# Designing a nanobody against a putative short chain dehydrogenase

The target is a putative short chain dehydrogenase from *Leptomonas pyrrhocoris*.

Target sequence: MSHELINKIAFITGAGAGLGRGISELCFERGCSVFLADVNGASVEKLAVTLNAGKHAVEGQRAVAAALDVSNEQQWTTVVDACKSAFGRIDILVCDAGWHAMAPLEHVTLDIWNRMMNINAFGVLLGMRTVAPLMKA

Starting nanobody, numbered sequentially: QVQLQESGGGLVQAGGSLRLSCAASGSTSRIYRVGWYRQAPGKLRELVAAITFQDFTYYADSVKGRFTISRDNAKNTVYLQMNSLKAEDTAVYYCNAEVFAPGRIEDYWGQGTQVTVSS

Folding the sequences together gives this model.
């Protein structure tokens, strides 16, 4: 268990389910404050309530939730500003949001390809570009 | 600073309804989240319902389907509509506002309003 996570601020996308939820829970358990982002705002709000009501490794650590579609540039700006307001910085960015559709190759449409690329690739670019100024501070 | 005033509590028979109001004043533009908590005698304060600045809501399992939280931004007021009330809903209900400050979130609390459900 690394003490380097004590008092760090982690921004996690895809935090409402799966690996993102697990990463969020572990970071909080290890002393991070966490900013929880997911397109499913209700899911991350429930996670934030659960973490804040549970045991804290560090006095004053906090979970904050916001809805975010990682393919939406304006939403990134709004949500990162909320994170700046809540915590003042970001030390760790976890880009776990993802989407896929399983289809035989001959049935993969341009629409399916574009949706996968907008979420899985462009969303990561938007995340890194938008949070970089707050991480450098 | 944010100041919170609860109203709408009282005595009601089981199966009845009440609507609680939480009026916010002061520097209200930075409110991140408003929550309704309740505390029965001898119990810890528990979160009942919440609404975020993006209008996402949370409800405790014990109140889902019976309570509804809503917000009127023009009046800086958050409401808790409580339907199908049960004796176990008897408690003092508190409004909480979580407010963005520079680099932190600050909590503000109202004085509470009593809800008593008779059987």
């Amino acid at each position: 268990m690394s003490h380097e996570l004590i008092n760090k601020i982690a921004f996690i996308t895809g935090a409402g389910a799966g690996l993102g939820r697990g990463i969020s829970e572990l970071c909080f358990e290890r002393g991070c404050s966490v900013f929880l982002a997911d397109v499913n705002g209700a899911s991350v709000e429930k996670l934030a309530v659960t973490l804040n009501a549970g045991k804290h490794a560090v006095e004053g650590q906090r979970a904050v939730a916001a809805a975010l579609d990682v393919s939406n540039e304006q939403q990134w700006t709004t949500v990162v500003d909320a994170c700046k307001s809540a915590f003042g910085r970001i030390d760790i960015l976890v880009c776990d949001a993802g989407w896929h559709a399983m289809a035989p190759l001959e049935h993969v449409t341009l629409d399916i390809w574009n949706r996968m690329m907008n979420i899985n690739a462009f969303g990561v670019l938007l995340g890194m570009r938008t949070v970089a100024p707050l991480m450098k501070a | 600073q944010v100041q919170l005033q609860e109203s709408g509590g009282g005595l009601v028979q089981a199966g009845g309804s009440l609507r609680l109001s939480c009026a916010a004043s002061g520097s209200t533009s930075r409110i991140y989240r408003v929550g309704w908590y309740r505390q029965a005698p001898g119990k810890l304060r528990e979160l009942v319902a919440a609404i975020t600045f993006q209008d996402f809501t949370y409800y405790a399992d014990s109140v889902k389907g019976r309570f509804t939280i809503s917000r009127d931004n023009a009046k800086n007021t958050v409401y808790l509509q409580m339907n199908s009330l049960k004796a176990e809903d008897t408690a003092v209900y508190y409004c909480n506002a979580e407010v963005f400050a520079p680099g932190r979130i600050e909590d503000y609390w109202g004085q509470g309003t009593q809800v008593t459900v008779s059987s």

Every structure and binding effect here is computed rather than measured.

## Round 1: Y32H

The CDR1 substitution Y32H scores above the starting nanobody. Histidine keeps tyrosine's hydrogen bond to the backbone of target Ala65 but gives up packing against target Val64, which binder Phe100 takes over. Binder Glu98 and Ile105 gain packing against target Arg62 and Phe87 respectively, while binder Arg30 loses a hydrogen bond to target Ser85. The smaller ring may let CDR3 settle closer. This variant becomes the parent sequence, the one on which substitutions are tried.

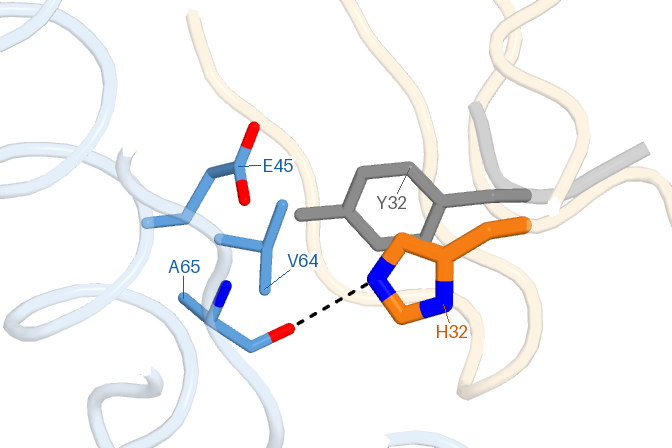
Y32H, with the old side chain gray, the new one orange, and target Glu45, Val64 and Ala65 blue. Each close-up shows one of several predicted models, with close polar atoms joined by dashes; the discussion ignores those that don't recur across predictions.

## Round 2: T57I

In CDR2, T57I is expected to hurt. Threonine only grazes target Ala42, and the more hydrophobic isoleucine finds no lasting partner. The contacts do not explain the decline. Thr57 stays.

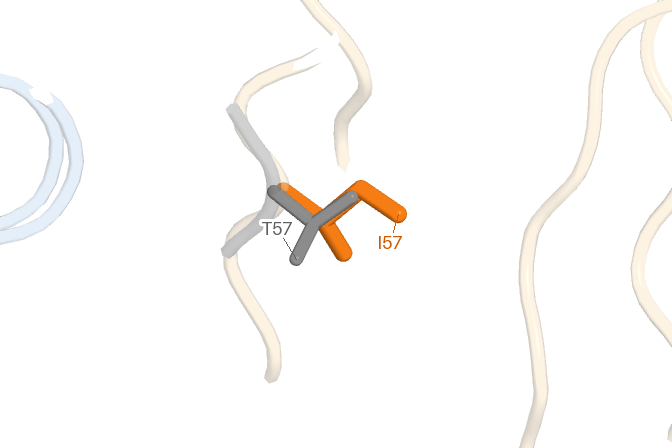
T57I, with no target residue near enough to draw.

## Round 3: F53Y

F53Y scores about level with the parent sequence and is not kept. The added hydroxyl brings no hydrogen bond to the target; this CDR2 ring merely trades a glancing contact with target Thr78 for one with Ala82.

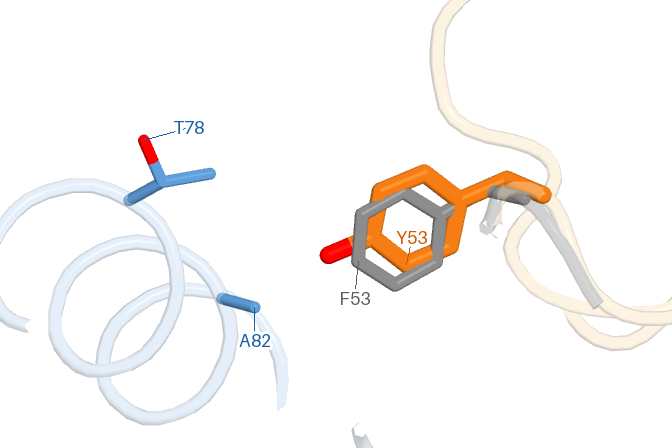
F53Y beside target Thr78 and Ala82.

## Round 4: F100M+R104P

The predicted effect of F100M+R104P, both in CDR3, is strongly negative, and no reliable complex emerges. In the parent sequence, Phe100 rests against target Val64, Ala82, Ser85 and Ala86, while Arg104 forms backbone hydrogen bonds with the last two. Methionine lacks the flat ring, and proline restricts the backbone and removes its amide hydrogen. Either could be responsible.

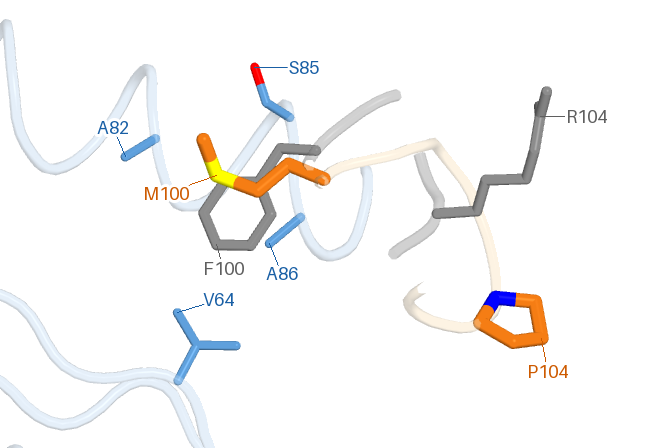
F100M+R104P with target Val64, Ala82, Ser85 and Ala86.

## Round 5: T52N+F100W

T52N+F100W is expected to help. In CDR2, Asn52 hydrogen-bonds to target Glu45, where threonine only packed. Trp100 keeps all of phenylalanine's partners, and its larger ring also reaches target Phe35, plausibly filling this mostly nonpolar patch better.

Elsewhere, binder Phe53 gains packing against target Ala66, binder Gly103 adds a backbone hydrogen bond with target Lys84, and binder His32 loses its bond to target Ala65. Neither substitution can be credited alone, and both enter the parent sequence.

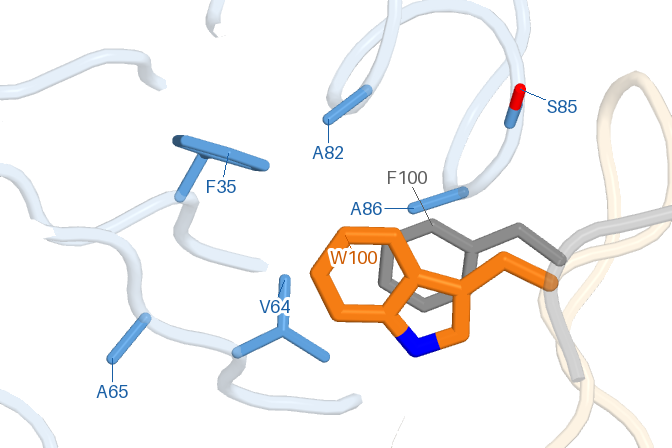
F100W among target Phe35, Val64, Ala82, Ser85 and Ala86.

## Round 6: P102Y

P102Y scores far below the parent sequence, and the variant cannot be placed with confidence. Pro102 only brushes target Lys84 and Ser85, so its value may lie in shaping the CDR3 turn. Tyrosine may also be too bulky here.

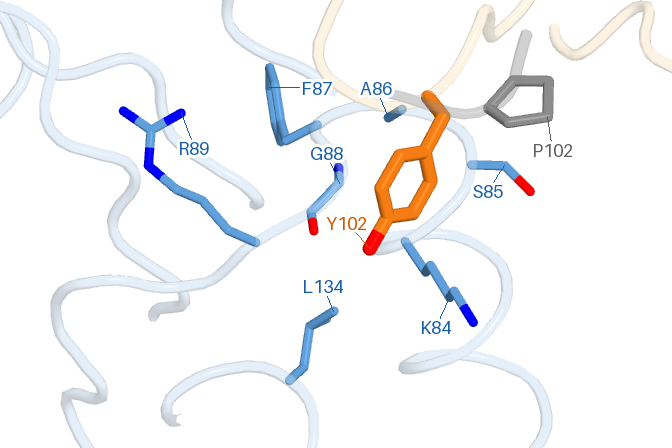
P102Y laid onto the parent's pose, near target Lys84, Ser85 and Gly88.

## Round 7: R33S+F56L

For R33S+F56L, the predicted effect is negative. Serine, short and neutral, cannot replace the salt bridge from CDR1's Arg33 to target Glu45. In CDR2, Leu56 still meets target Gly41 but exchanges Ala42 and Ala67 for Ala66. Binder Trp100 also loses target Phe35, and binder Gly103 its bond to target Lys84. The missing charge pair is a plausible cause, though it is not tested alone.

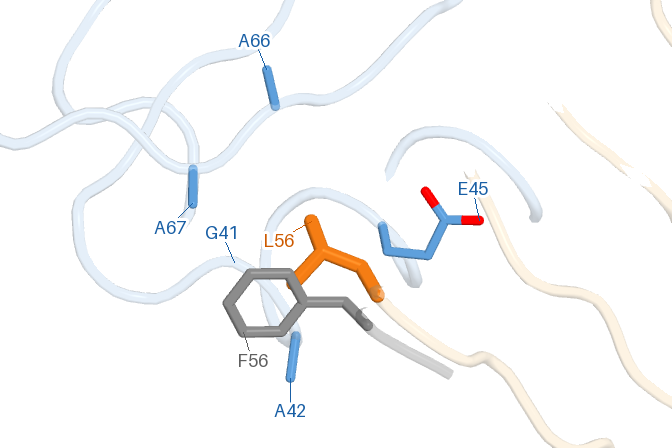
F56L with target Gly41, Ala42, Ala66 and Ala67.

## Round 8: F56K+Y58N

Replacing two CDR2 aromatics through F56K+Y58N is expected to hurt. Lys56 retains target Ala67 but loses Gly41 and Ala42. Tyr58 lay against target Lys46 and Val49, whereas Asn58 meets Glu45. That glutamate gains packing from binder Arg33 and loses its hydrogen bond with binder Asn52. The polar replacements probably cover this target helix less well.

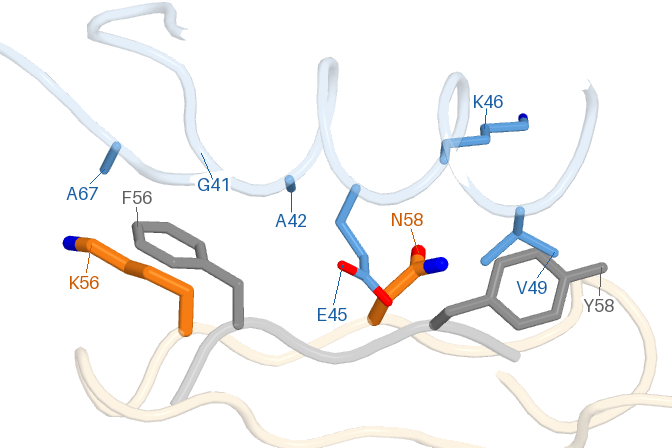
F56K+Y58N with target Gly41, Ala42, Glu45, Lys46, Val49 and Ala67.

## Round 9: R33I+I105E

R33I+I105E falls far below the parent sequence, with no trustworthy binding geometry. Isoleucine at 33 cannot form the salt bridge to target Glu45. In CDR3, Ile105 normally nestles against target Arg62, Ala86 and Phe87. Glutamate might seem a match for that arginine, but it would bring charge beside two nonpolar residues, and binder Glu98 and Asp107 already pair with it. Both substitutions may contribute.

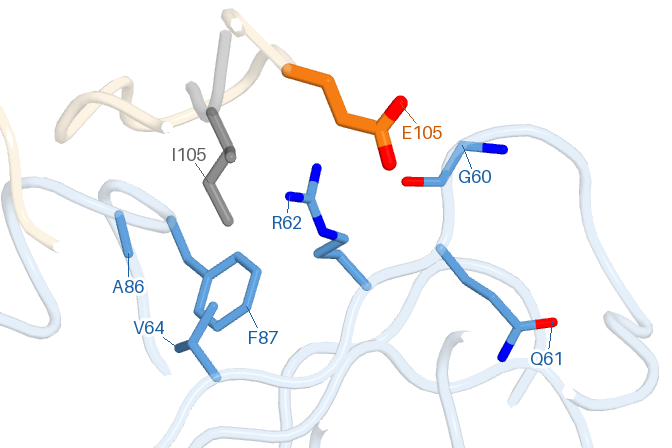
I105E laid onto the parent's pose, near target Arg62, Ala86 and Phe87.

## Round 10: W100G

W100G is expected to hurt badly. Glycine abandons tryptophan's broad packing and only skims target Ser85 and Ala86. Backbone hydrogen bonds also disappear, from binder Gly103 to target Lys84 and Ser85, and from binder Arg104 to target Ala86. New bonds from binder His32 to target Ser85 and Ala86 do not compensate. The ring appears to anchor the surrounding loop.

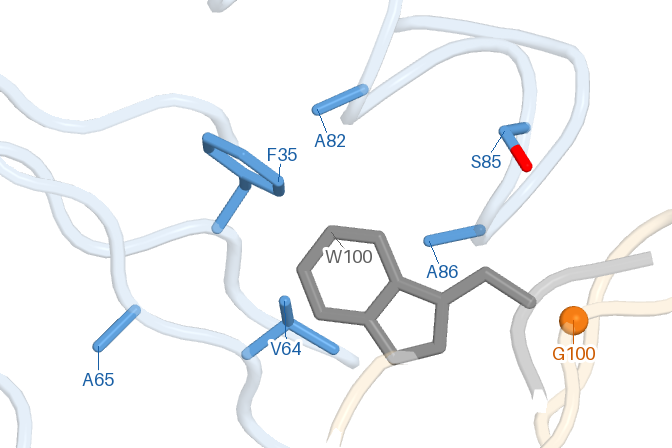
W100G with target Phe35, Val64, Ala82, Ser85 and Ala86.

## Round 11: W100R

The predicted effect of W100R is strongly negative too, leaving no dependable model of the complex. Arginine is large but flexible and charged, which likely suits target Phe35, Val64 and the nearby alanines poorly. Together with round 10, this suggests that the position needs both bulk and hydrophobicity.

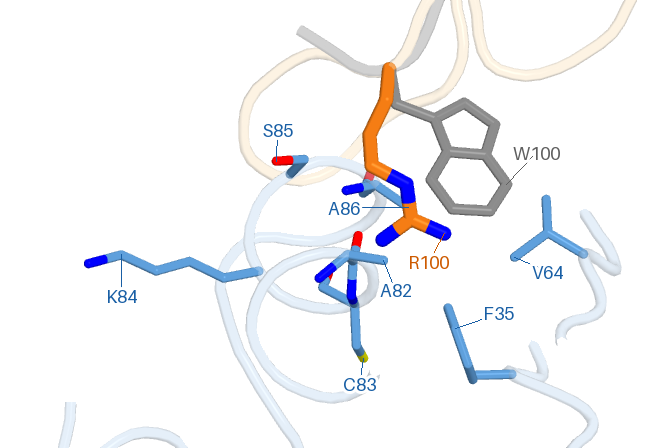
W100R laid onto the parent's pose, near target Phe35, Val64, Ala82 and Ala86.

## Round 12: R33I+A50G

R33I+A50G scores far below the parent sequence. Ile33 reduces the salt bridge with target Glu45 to a faint touch, and Gly50 in CDR2 loses alanine's marginal contact with the same residue. Packing also lapses between binder Tyr58 and target Lys46, and between binder Glu98 and target Arg62. Separating binder Lys64 from the like-charged target Lys46 does not rescue the design. Every variant lacking Arg33 has declined, although each carries a second substitution.

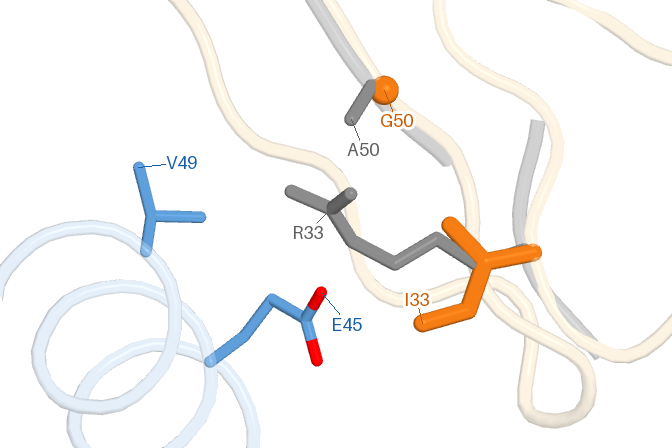
R33I+A50G with target Glu45 and Val49.

## Round 13: Q54E+Y58V

The CDR2 pair Q54E+Y58V is expected to hurt greatly. Glu54 preserves glutamine's packing against target Ala66 and Ala67 and its hydrogen bond to the Ala67 backbone. Val58 keeps target Lys46 but no longer reaches Val49, and binder Glu98 loses packing against target Arg62. Valine's short reach may matter, as may the cost of stripping water from a charged Glu54, even with its contacts unchanged.

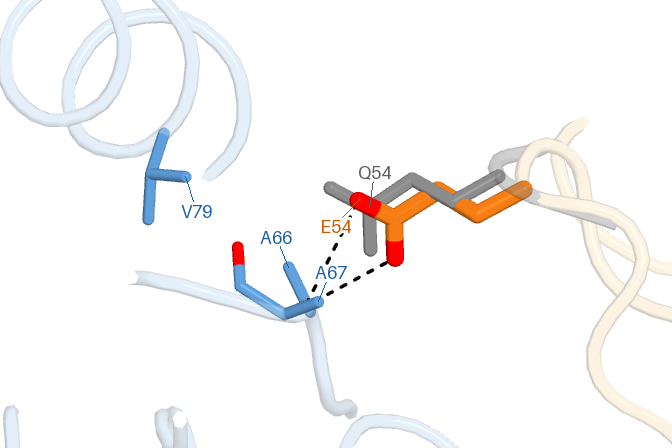
Q54E beside target Ala66, Ala67 and Val79.

## Round 14: F56V+A101G

With F56V+A101G, the predicted effect is positive. Val56 retains only target Gly41, and Gly101 in CDR3 grazes target Ser85 but no longer Ala86. Binder Arg104 gains a backbone hydrogen bond with target Ser85, while binder Asn52 loses its bond to target Glu45. Glycine's flexibility might help the loop seat itself, but the contacts do not clearly explain the gain. Both substitutions join the parent sequence.

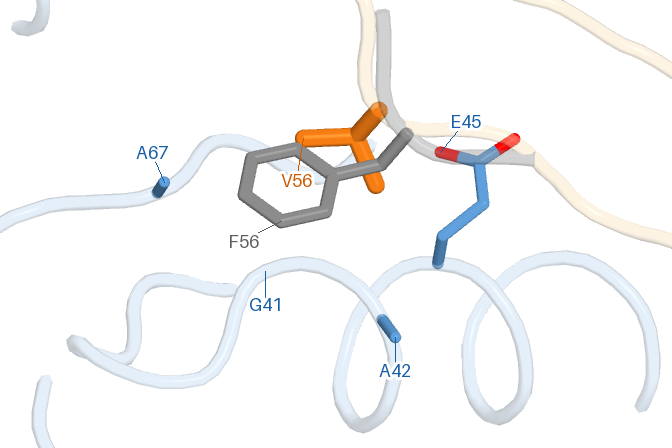
F56V with target Gly41, Ala42, Glu45 and Ala67.

## Round 15: P102D+G103Q

P102D+G103Q lands far below the new parent sequence, and its placement on the target is uncertain. Pro102 had little contact with target Ser85, whereas Gly103 bonded to it backbone to backbone. Proline's rigidity and glycine's access to unusual backbone angles may together create the turn that presents this bond.

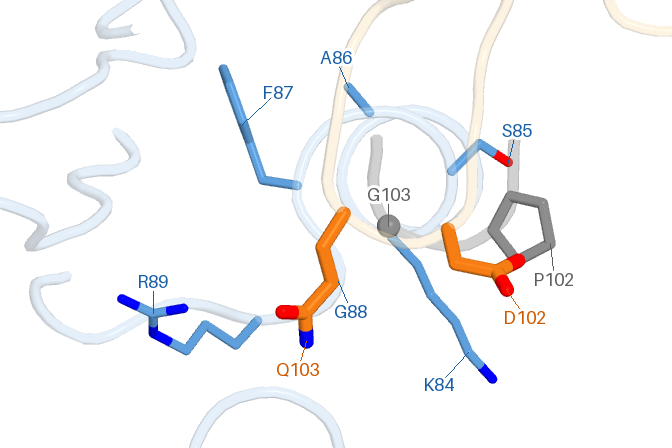
P102D+G103Q laid onto the parent's pose, near target Lys84, Ser85 and Ala86.

## Round 16: I105N

I105N has a strongly negative predicted effect and yields no convincing complex. Asparagine is similar in size to isoleucine but polar, so it presumably cannot replace the packing against target Arg62, Ala86 and Phe87. Unlike round 9, this result isolates position 105.

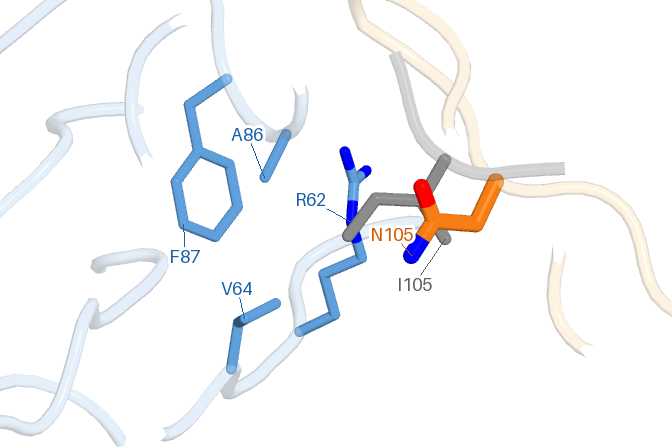
I105N with target Arg62, Val64, Ala86 and Phe87.

## The final design

The best design comes from round 14. It carries Y32H+T52N+F56V+F100W+A101G and scores far above the start, with a confidently predicted interface.

Final sequence: QVQLQESGGGLVQAGGSLRLSCAASGSTSRIHRVGWYRQAPGKLRELVAAINFQDVTYYADSVKGRFTISRDNAKNTVYLQMNSLKAEDTAVYYCNAEVWGPGRIEDYWGQGTQVTVSS

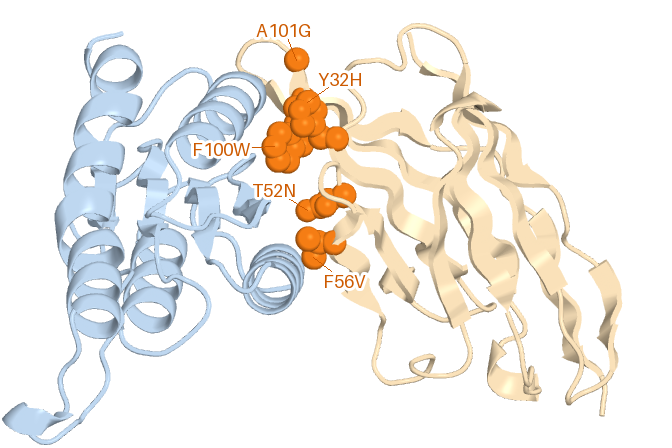
The final complex, with the target pale blue, the binder pale orange, and side chains that differ from the start as orange spheres.

## What this target wants from a binder

In CDR3, the predictions favor a large aromatic at 100, against target Phe35, Val64 and the helix bearing Ala82, and a hydrophobic side chain at 105, beside target Phe87. Between them, they favor keeping Pro102 and Gly103, with the backbone of 103 and 104 bonded to the same helix.

The favored designs also pair binder Arg33 with target Glu45, and binder Glu98 and Asp107 with target Arg62. In CDR2, they keep neutral Gln54 on the backbone of target Ala67 and Tyr58 across target Lys46 and Val49. Histidine is preferred to tyrosine at 32, and valine serves at 56, at least alongside Gly101.

The predictions argue against tiny or charged residues at 100, polar ones at 105, and replacing the proline–glycine turn. On the weaker evidence of paired substitutions, they also disfavor removing the charge at 33 or shrinking Tyr58.